# Substitutions in a minibinder against a TonB family protein

A proline interrupts one strand of this target, flanked by a phenylalanine and a valine. It stands out because proline has no backbone NH to donate, which limits the hydrogen bonds a strand can make. The target is a TonB family protein from Gemmatimonadaceae, possibly a single domain of it, and the binder is a 64-residue minibinder.

Target sequence: MLRDGTALPPARLANAADLAEGTVPRMLNVEPPFRYPTELYARKVQGDVTLRLHVDSTGRVRPESTSVIASSGYAALDSAAVRGAAALRFAPAVRDGRPVGRSIRFPVLFRHPTAPPLPTDTSLKRF

Starting binder: QKYKLPDPIYDKYNGKPFSAEVYEDKKTGEIFISLVYDEDVSEEEVEKAKELVYNFYIKNLKNR

Predicted starting complex, target first:
């Protein structure tokens, strides 16, 4: 057994709502498994990375199927999102009473507590 | 700290569940916002959901 030398990401137990027929996969991680790149955090660089993920019938992400479908404009943020996504854990989608694999869209927003809001974060839509 | 959005988001998509979590790392102050939604949700609906989650974050984490 390798649990002493291998840390598993913390995840909560799936509940009945997580396992209901026809739901999207529900994230179970206690804490998001993403790391804000140190240099970008120091510079207060913010951004959104939208991933396409394939969540298999066990609730695990298939890393070879992970793709960035909307880049943040910063390679380091995009890479941090892809890397962290491999540690995501889900309650899988259910169809016909059985867990099934399913692709989802998964935006990851990196925000710094003292950075100015991004232009897309404001109510400027009314222009 | 983890904050859950109110159920109205779920009902807004007419039975197509959508979940969002806003998480603050208490040690560093870093903020992560994650969304999970069905692949057949339109990009317009995704953007509205991001705006809703961001407004929640502003109201509950960044402003207080």
């Amino acid at each position: 057994m390798l649990r002493d030398g291998t840390a598993l990401p913390p995840a909560r137990l799936a509940n009945a709502a997580d396992l209901a027929e026809g739901t999207v996969p529900r994230m179970l991680n206690v804490e998001p498994p993403f790391r804000y790149p140190t240099e970008l955090y120091a510079r207060k660089v913010q951004g959104d990375v939208t991933l396409r993920l394939h969540v298999d019938s066990t609730g695990r992400v298939r890393p070879e199927s992970t793709s960035v479908i909307a880049s943040s404009g910063y390679a380091a943020l995009d890479s941090a999102a892809v890397r962290g996504a491999a540690a995501l854990r889900f309650a899988p989608a259910v169809r016909d009473g059985r867990p099934v694999g399913r692709s989802i869209r998964f935006p990851v927003l990196f925000r710094h507590p003292t950075a100015p809001p991004l232009p897309t974060d404001t109510s400027l839509k009314r222009f | 700290q983890k904050y859950k959005l109110p159920d109205p988001i779920y009902d807004k998509y007419n039975g197509k569940p959508f979940s969002a979590e806003v998480y603050e790392d208490k040690k560093t102050g870093e903020i992560f916002i994650s969304l999970v939604y069905d692949e057949d949700v339109s990009e317009e609906e995704v953007e509205k959901a991001k705006e809703l989650v961001y407004n929640f974050y502003i109201k509950n984490l960044k402003n207080r």

All structures and binding effects described here were computed, and none was measured. The starting design could not be placed reliably on the target. Each mutant was made from the best design so far and compared with it.

## E39V + Y54A

Binder E39, in a loop, became valine, and Y54, in the second helix, became alanine. Neither had contacts that could be assigned. Predicted affinity fell. The mutant also lacked a reliable binding position, so the structures did not show whether losing the charge or the ring mattered more.

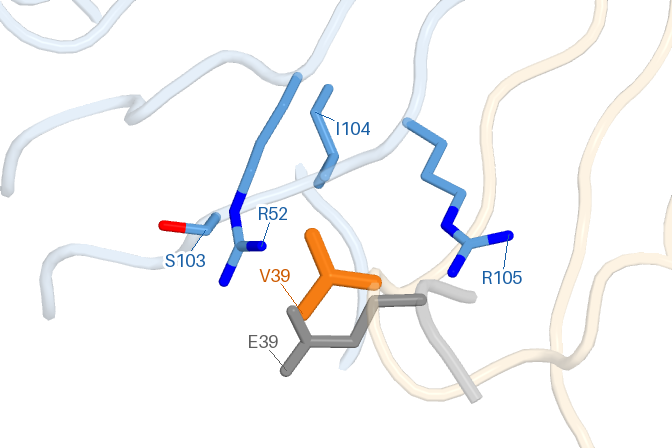
E39V beside target R52, S103, I104 and R105, with the old side chain in gray, the new one in orange and target residues in blue. Only one of the repeated predictions is pictured each time, with dashes for its possible hydrogen bonds; the description keeps to bonds found in a majority of the models.

## S19A + Y23F

These substitutions each removed a hydroxyl from the binder's second strand, where the partners of S19 and Y23 were unknown. The pair lowered predicted affinity. Placement stayed uncertain, and the effects of the two changes could not be separated.

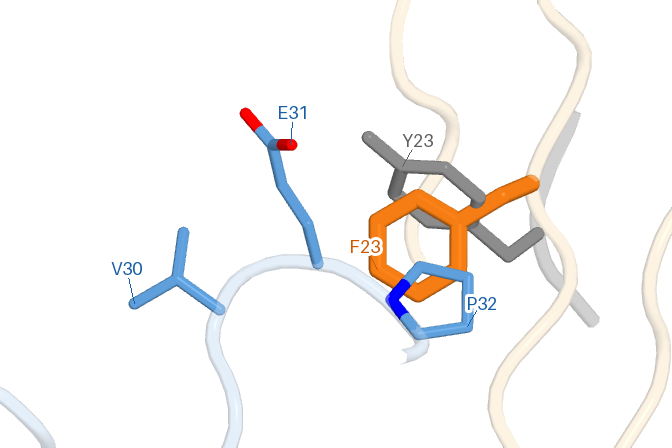
Y23F with target V30, E31 and P32.

## E30D

Binder E30, in the third strand and with no assignable contacts, was shortened by one methylene. Predicted affinity went down. Aspartate keeps the charge but generally suits strands less well than glutamate, a possible reason that could not be checked with the binder still unplaced.

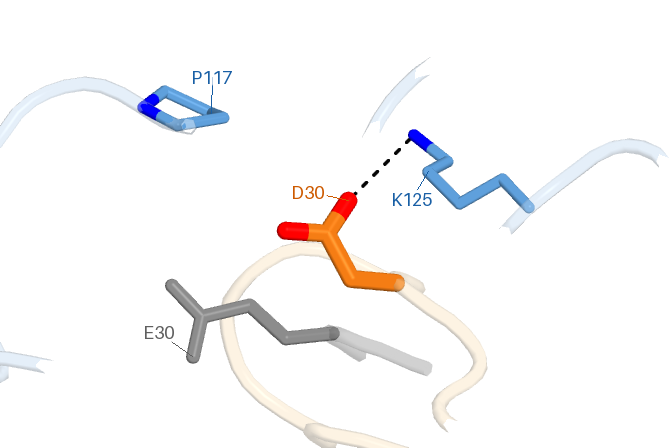
E30D near target P117 and K125, with the old binder overlaid on the new pose.

## L35P + E43A

Proline replaced binder L35 in the third strand, and alanine replaced E43 in the second helix. Neither original residue had a known partner. A fall in predicted affinity followed, again without a dependable pose. Proline removes a backbone NH and may have disrupted the strand, although E43A could also have contributed.

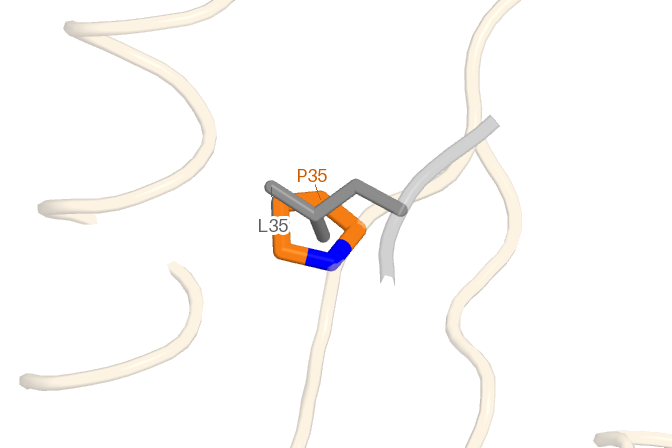
L35P with the old binder overlaid on the new pose and no target residue close enough to draw.

## Y23F + L35I

Y23F was next paired with isoleucine at binder position 35, still on the starting design with its undefined contacts. Predicted affinity rose, and this mutant became the best design so far.

The binder now had a definite position. Its F23 lay against target M27, N29, E31 and P32, while its I35 rested on target P107 and made a backbone hydrogen bond with it. Isoleucine branches close to the backbone and favors strands, so it may have steadied the pairing between binder and target strands. Neither substitution was tested alone, and Y23F had already appeared in a weaker pair, so the credit stayed with the combination.

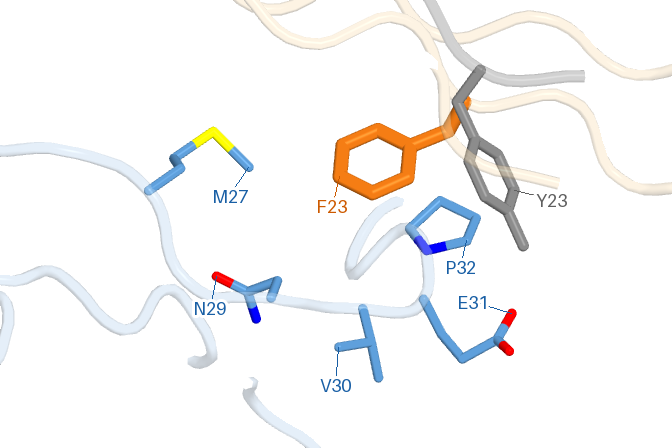
Y23F with target M27, N29, V30, E31 and P32.

## S19L

Binder S19, which only grazed target V24, P25 and R26, became leucine. This lowered predicted affinity, and the mutant could no longer be placed with confidence. A small polar side chain may suit this edge of the site better than a nonpolar one, which would also fit the earlier mutant containing S19A.

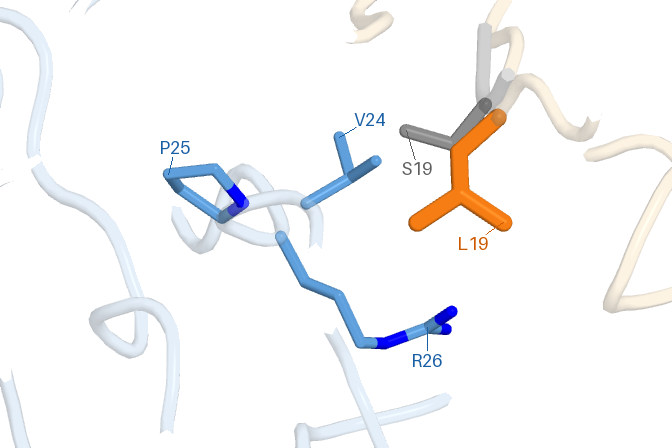
S19L beside target V24, P25 and R26.

## N55T

Threonine replaced N55, a residue of the binder's second helix with no consistent target contact. Predicted affinity fell sharply, and the pose became unreliable. The contacts did not explain this. Threonine's branched side chain may have strained the helix.

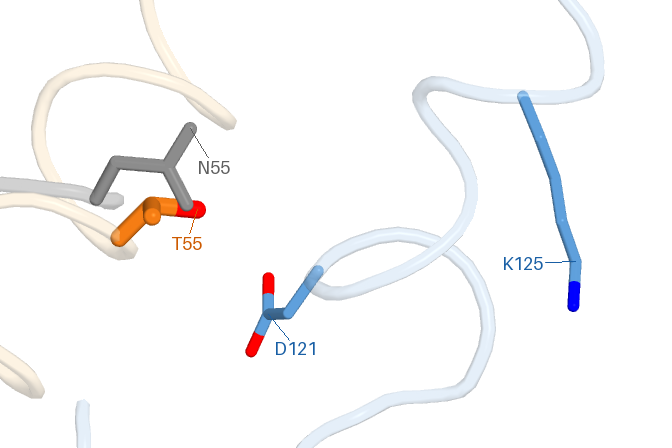
N55T with target D121 and K125.

## E51K

This substitution reversed the charge of binder E51, which sat in the same helix and had no lasting contact with the target. The result was a large rise in predicted affinity, and K51 was carried forward.

The lysine only brushed target T120 and S123, and elsewhere binder P17 came to rest on target T23. Such light contacts hardly accounted for the size of the gain. A positive charge may be more comfortable than a negative one near target D121, though no salt bridge appeared.

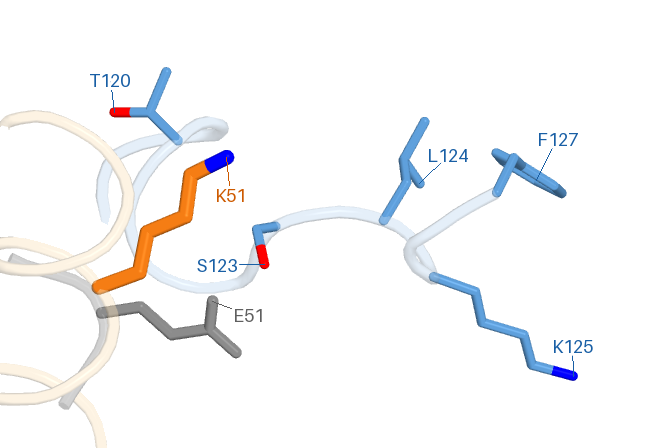
E51K with target T120, S123, L124, K125 and F127.

## G29A + E43K

Binder G29, which lightly touched target Y41, R111 and P113, became alanine. Binder E43, then in a salt bridge with target R105, became lysine. Predicted affinity dropped steeply.

A29 sat against target P113, but K43 found no partner. Binder Y37 gained contact with target P107, while binder P17 lost target T23 and binder E39 lost target I104. The broken salt bridge was one plausible cause. Another was that the start of the third strand needed glycine's freedom to bend.

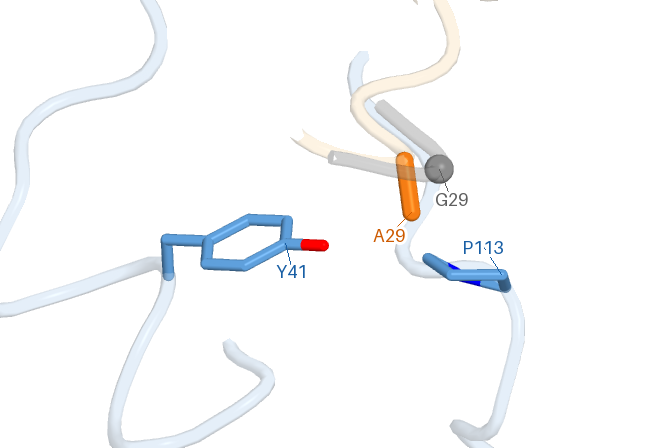
G29A with target Y41 and P113.

## I33Q

Glutamine replaced binder I33, which lay against target L109 and was hydrogen-bonded to it backbone to backbone. Predicted affinity fell a long way, and no trustworthy pose remained. Glutamine can make the same backbone bond, so the loss probably came from the side chain: a flexible polar group had replaced a hydrophobic, strand-favoring one next to a leucine.

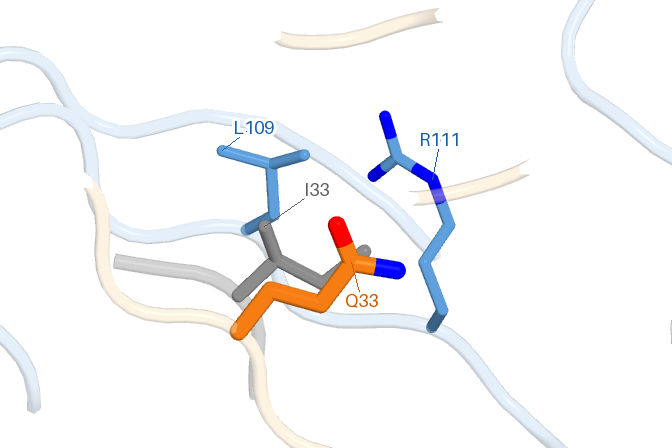
I33Q beside target L109 and R111.

## V36R

Binder V36 occupied a hydrophobic patch formed by target V24, P25, I104 and F106. Changing it to arginine reduced predicted affinity.

The longer side chain kept target I104 and F106 and reached M27 and F90, but left V24 and P25. Binder S34 also lost target M27, and binder K4 ended up near the like charge of target R26. The arginine's stem could still make nonpolar contacts, but its charged tip probably fitted these surroundings poorly.

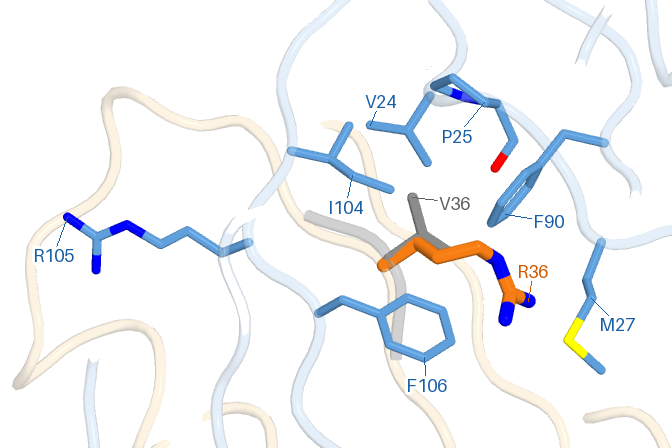
V36R among target V24, P25, M27, F90, I104, R105 and F106.

## F32Y + I35L

Binder F32, nestled among target P32, F34, R35, Y36 and F110, gained a hydroxyl. Binder I35, paired with target P107, reverted to leucine. Together they caused a large fall in predicted affinity, and the binder lost its defined position. The hydroxyl may have been hard to bury, and leucine may have supported the strand less well, but this mutant could not distinguish the two.

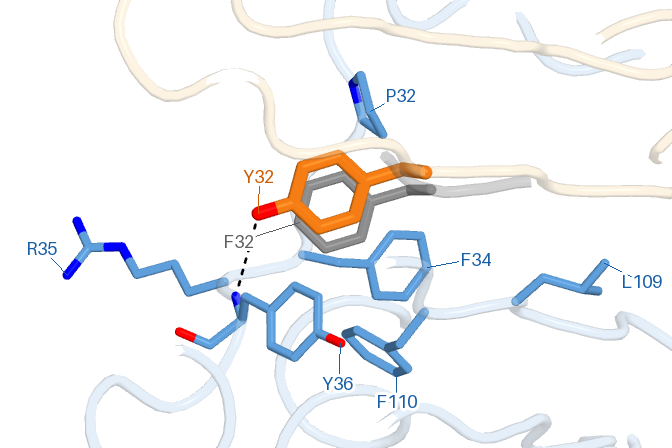
F32Y among target P32, F34, R35, Y36, L109 and F110.

## F23Q + V46W

Glutamine replaced binder F23, which covered target M27, N29, E31 and P32. Tryptophan replaced binder V46, which touched target P107 from the second helix. Predicted affinity came out far lower, with no dependable placement. Removing a ring from one contact and crowding another with a much larger side chain were both plausible causes.

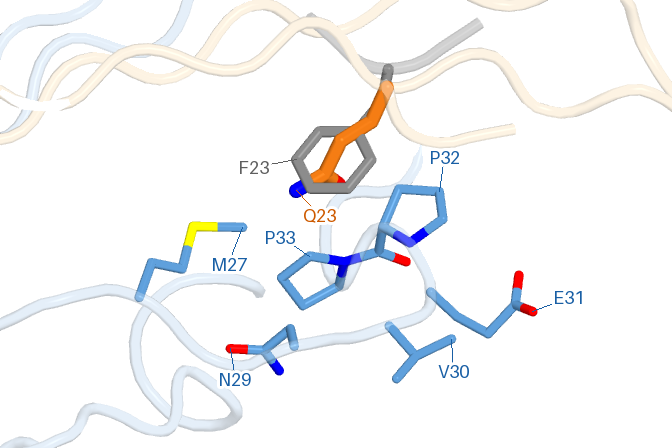
F23Q with target M27, N29, V30, E31, P32 and P33.

## Y13F + F32Y

Binder Y13, in the first helix and without a regular target partner, lost its hydroxyl. Binder F32 again became tyrosine in the pocket lined by target P32, F34, R35, Y36 and F110. Predicted affinity fell heavily, and the pose was once more uncertain. F32Y was common to two mutants with large losses, which suggested that the pocket disfavors a hydroxyl, although the substitution was never tested alone.

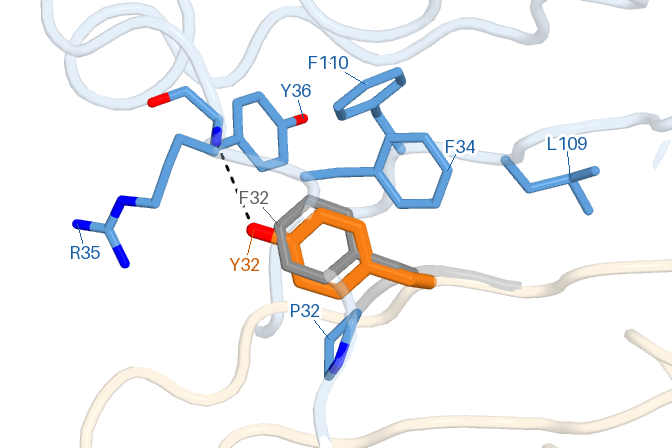
F32Y, from the mutant also carrying Y13F, with target P32, F34, R35, Y36, L109 and F110.

## D7K + S34L

Lysine replaced binder D7, a first-helix residue with no persistent target contact. Leucine replaced binder S34, which touched target M27 and F106. Predicted affinity rose, making this the best design so far.

Binder L34 kept both of serine's partners and added target F34 and V108, while K7 remained without one. Binder K62 gained a hydrogen bond to the backbone of target P113, and binder F23 lost touch with target N29. Fuller coverage of a hydrophobic surface was the likeliest explanation, though an effect of the charge reversal could not be excluded.

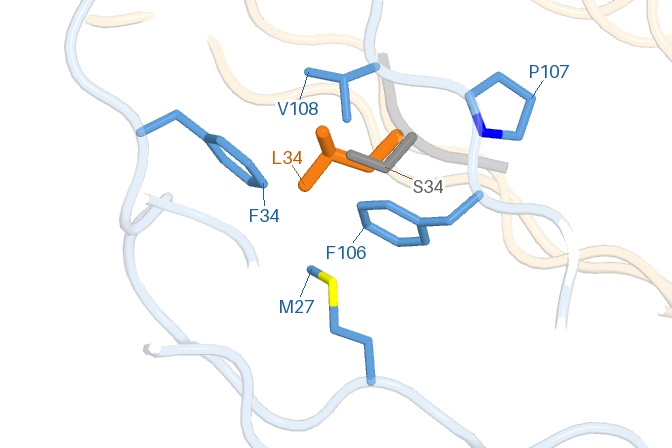
S34L with target M27, F34, F106, P107 and V108.

## Q1H + Y37L

Binder Q1, which made no stable contact, became histidine. Binder Y37, whose backbone was hydrogen-bonded to that of target R105, became leucine. Predicted affinity was essentially unchanged, and the substitutions were not kept.

H1 stayed out of contact. L37 preserved the backbone bond and added packing against target R105 and P107, while binder K51 traded its contact with target T120 for a hydrogen bond to S123. Position 37 seemed to contribute mainly through its backbone.

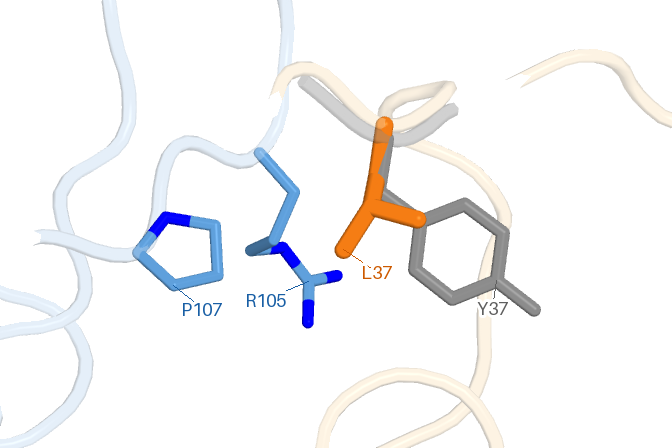
Y37L beside target R105 and P107.

## E43Y

Tyrosine replaced binder E43, which in the best design so far no longer held a steady contact with the target. Predicted affinity declined.

Y43 found no partner either, and binder V36 lost target V24. The contacts explained little, but all three mutants that removed this glutamate fared worse. Its negative charge may help near target R105 even without a fixed salt bridge.

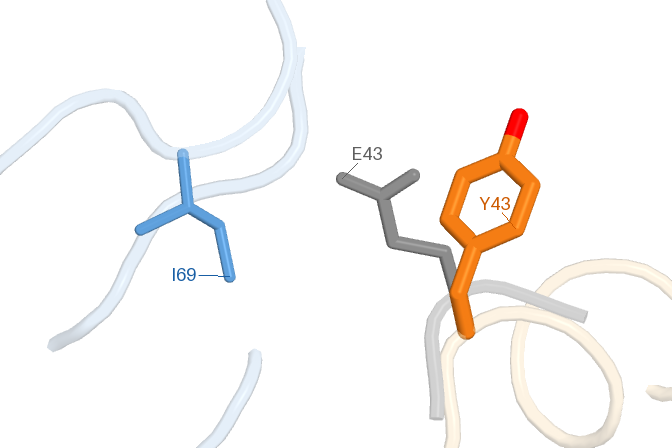
E43Y with target I69.

## The best design

The best design overall carried D7K + Y23F + S34L + L35I + E51K. Its predicted affinity was far above that of the start, and its interface was modelled with confidence.

Final binder: QKYKLPKPIYDKYNGKPFSAEVFEDKKTGEIFILIVYDEDVSEEEVEKAKKLVYNFYIKNLKNR

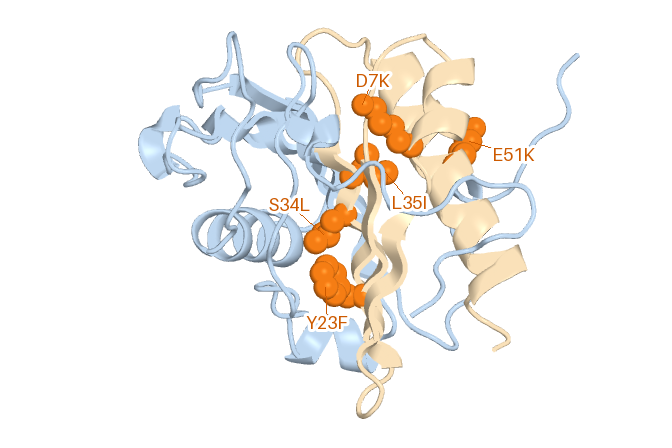
The whole final complex, with the target in pale blue, the binder in pale orange and side chains that differ from the start as orange spheres.

## What this target wants from a binder

The predictions favored a binder strand running alongside the target's, with the backbones of binder I31, I33, I35 and Y37 bonded to target R111, L109, P107 and R105, respectively. Branched hydrophobic side chains suited positions 33 and 35, whereas position 37 appeared to accept either tyrosine or leucine.

The alternating positions of that strand did best with nonpolar side chains: phenylalanine at 32 against target F34, Y36 and F110, leucine at 34 against target M27, F106 and V108, and valine at 36 against target V24, I104 and F106. Binder F23 extended this surface over target M27 and P32.

Around that core, the favored design had lysine at binder position 51, the largest gain traced to a single substitution, and retained glutamate at 43. It also modelled salt bridges from binder E39 to target R52 and from binder K50 to target D48.

The predictions argued against glutamine at binder position 33, arginine at 36, leucine at 19, tyrosine at 43 and threonine at 55. Tyrosine at 32, proline at 35, alanine at 29, glutamine at 23 and tryptophan at 46 also looked best avoided, though each was tested only alongside another substitution.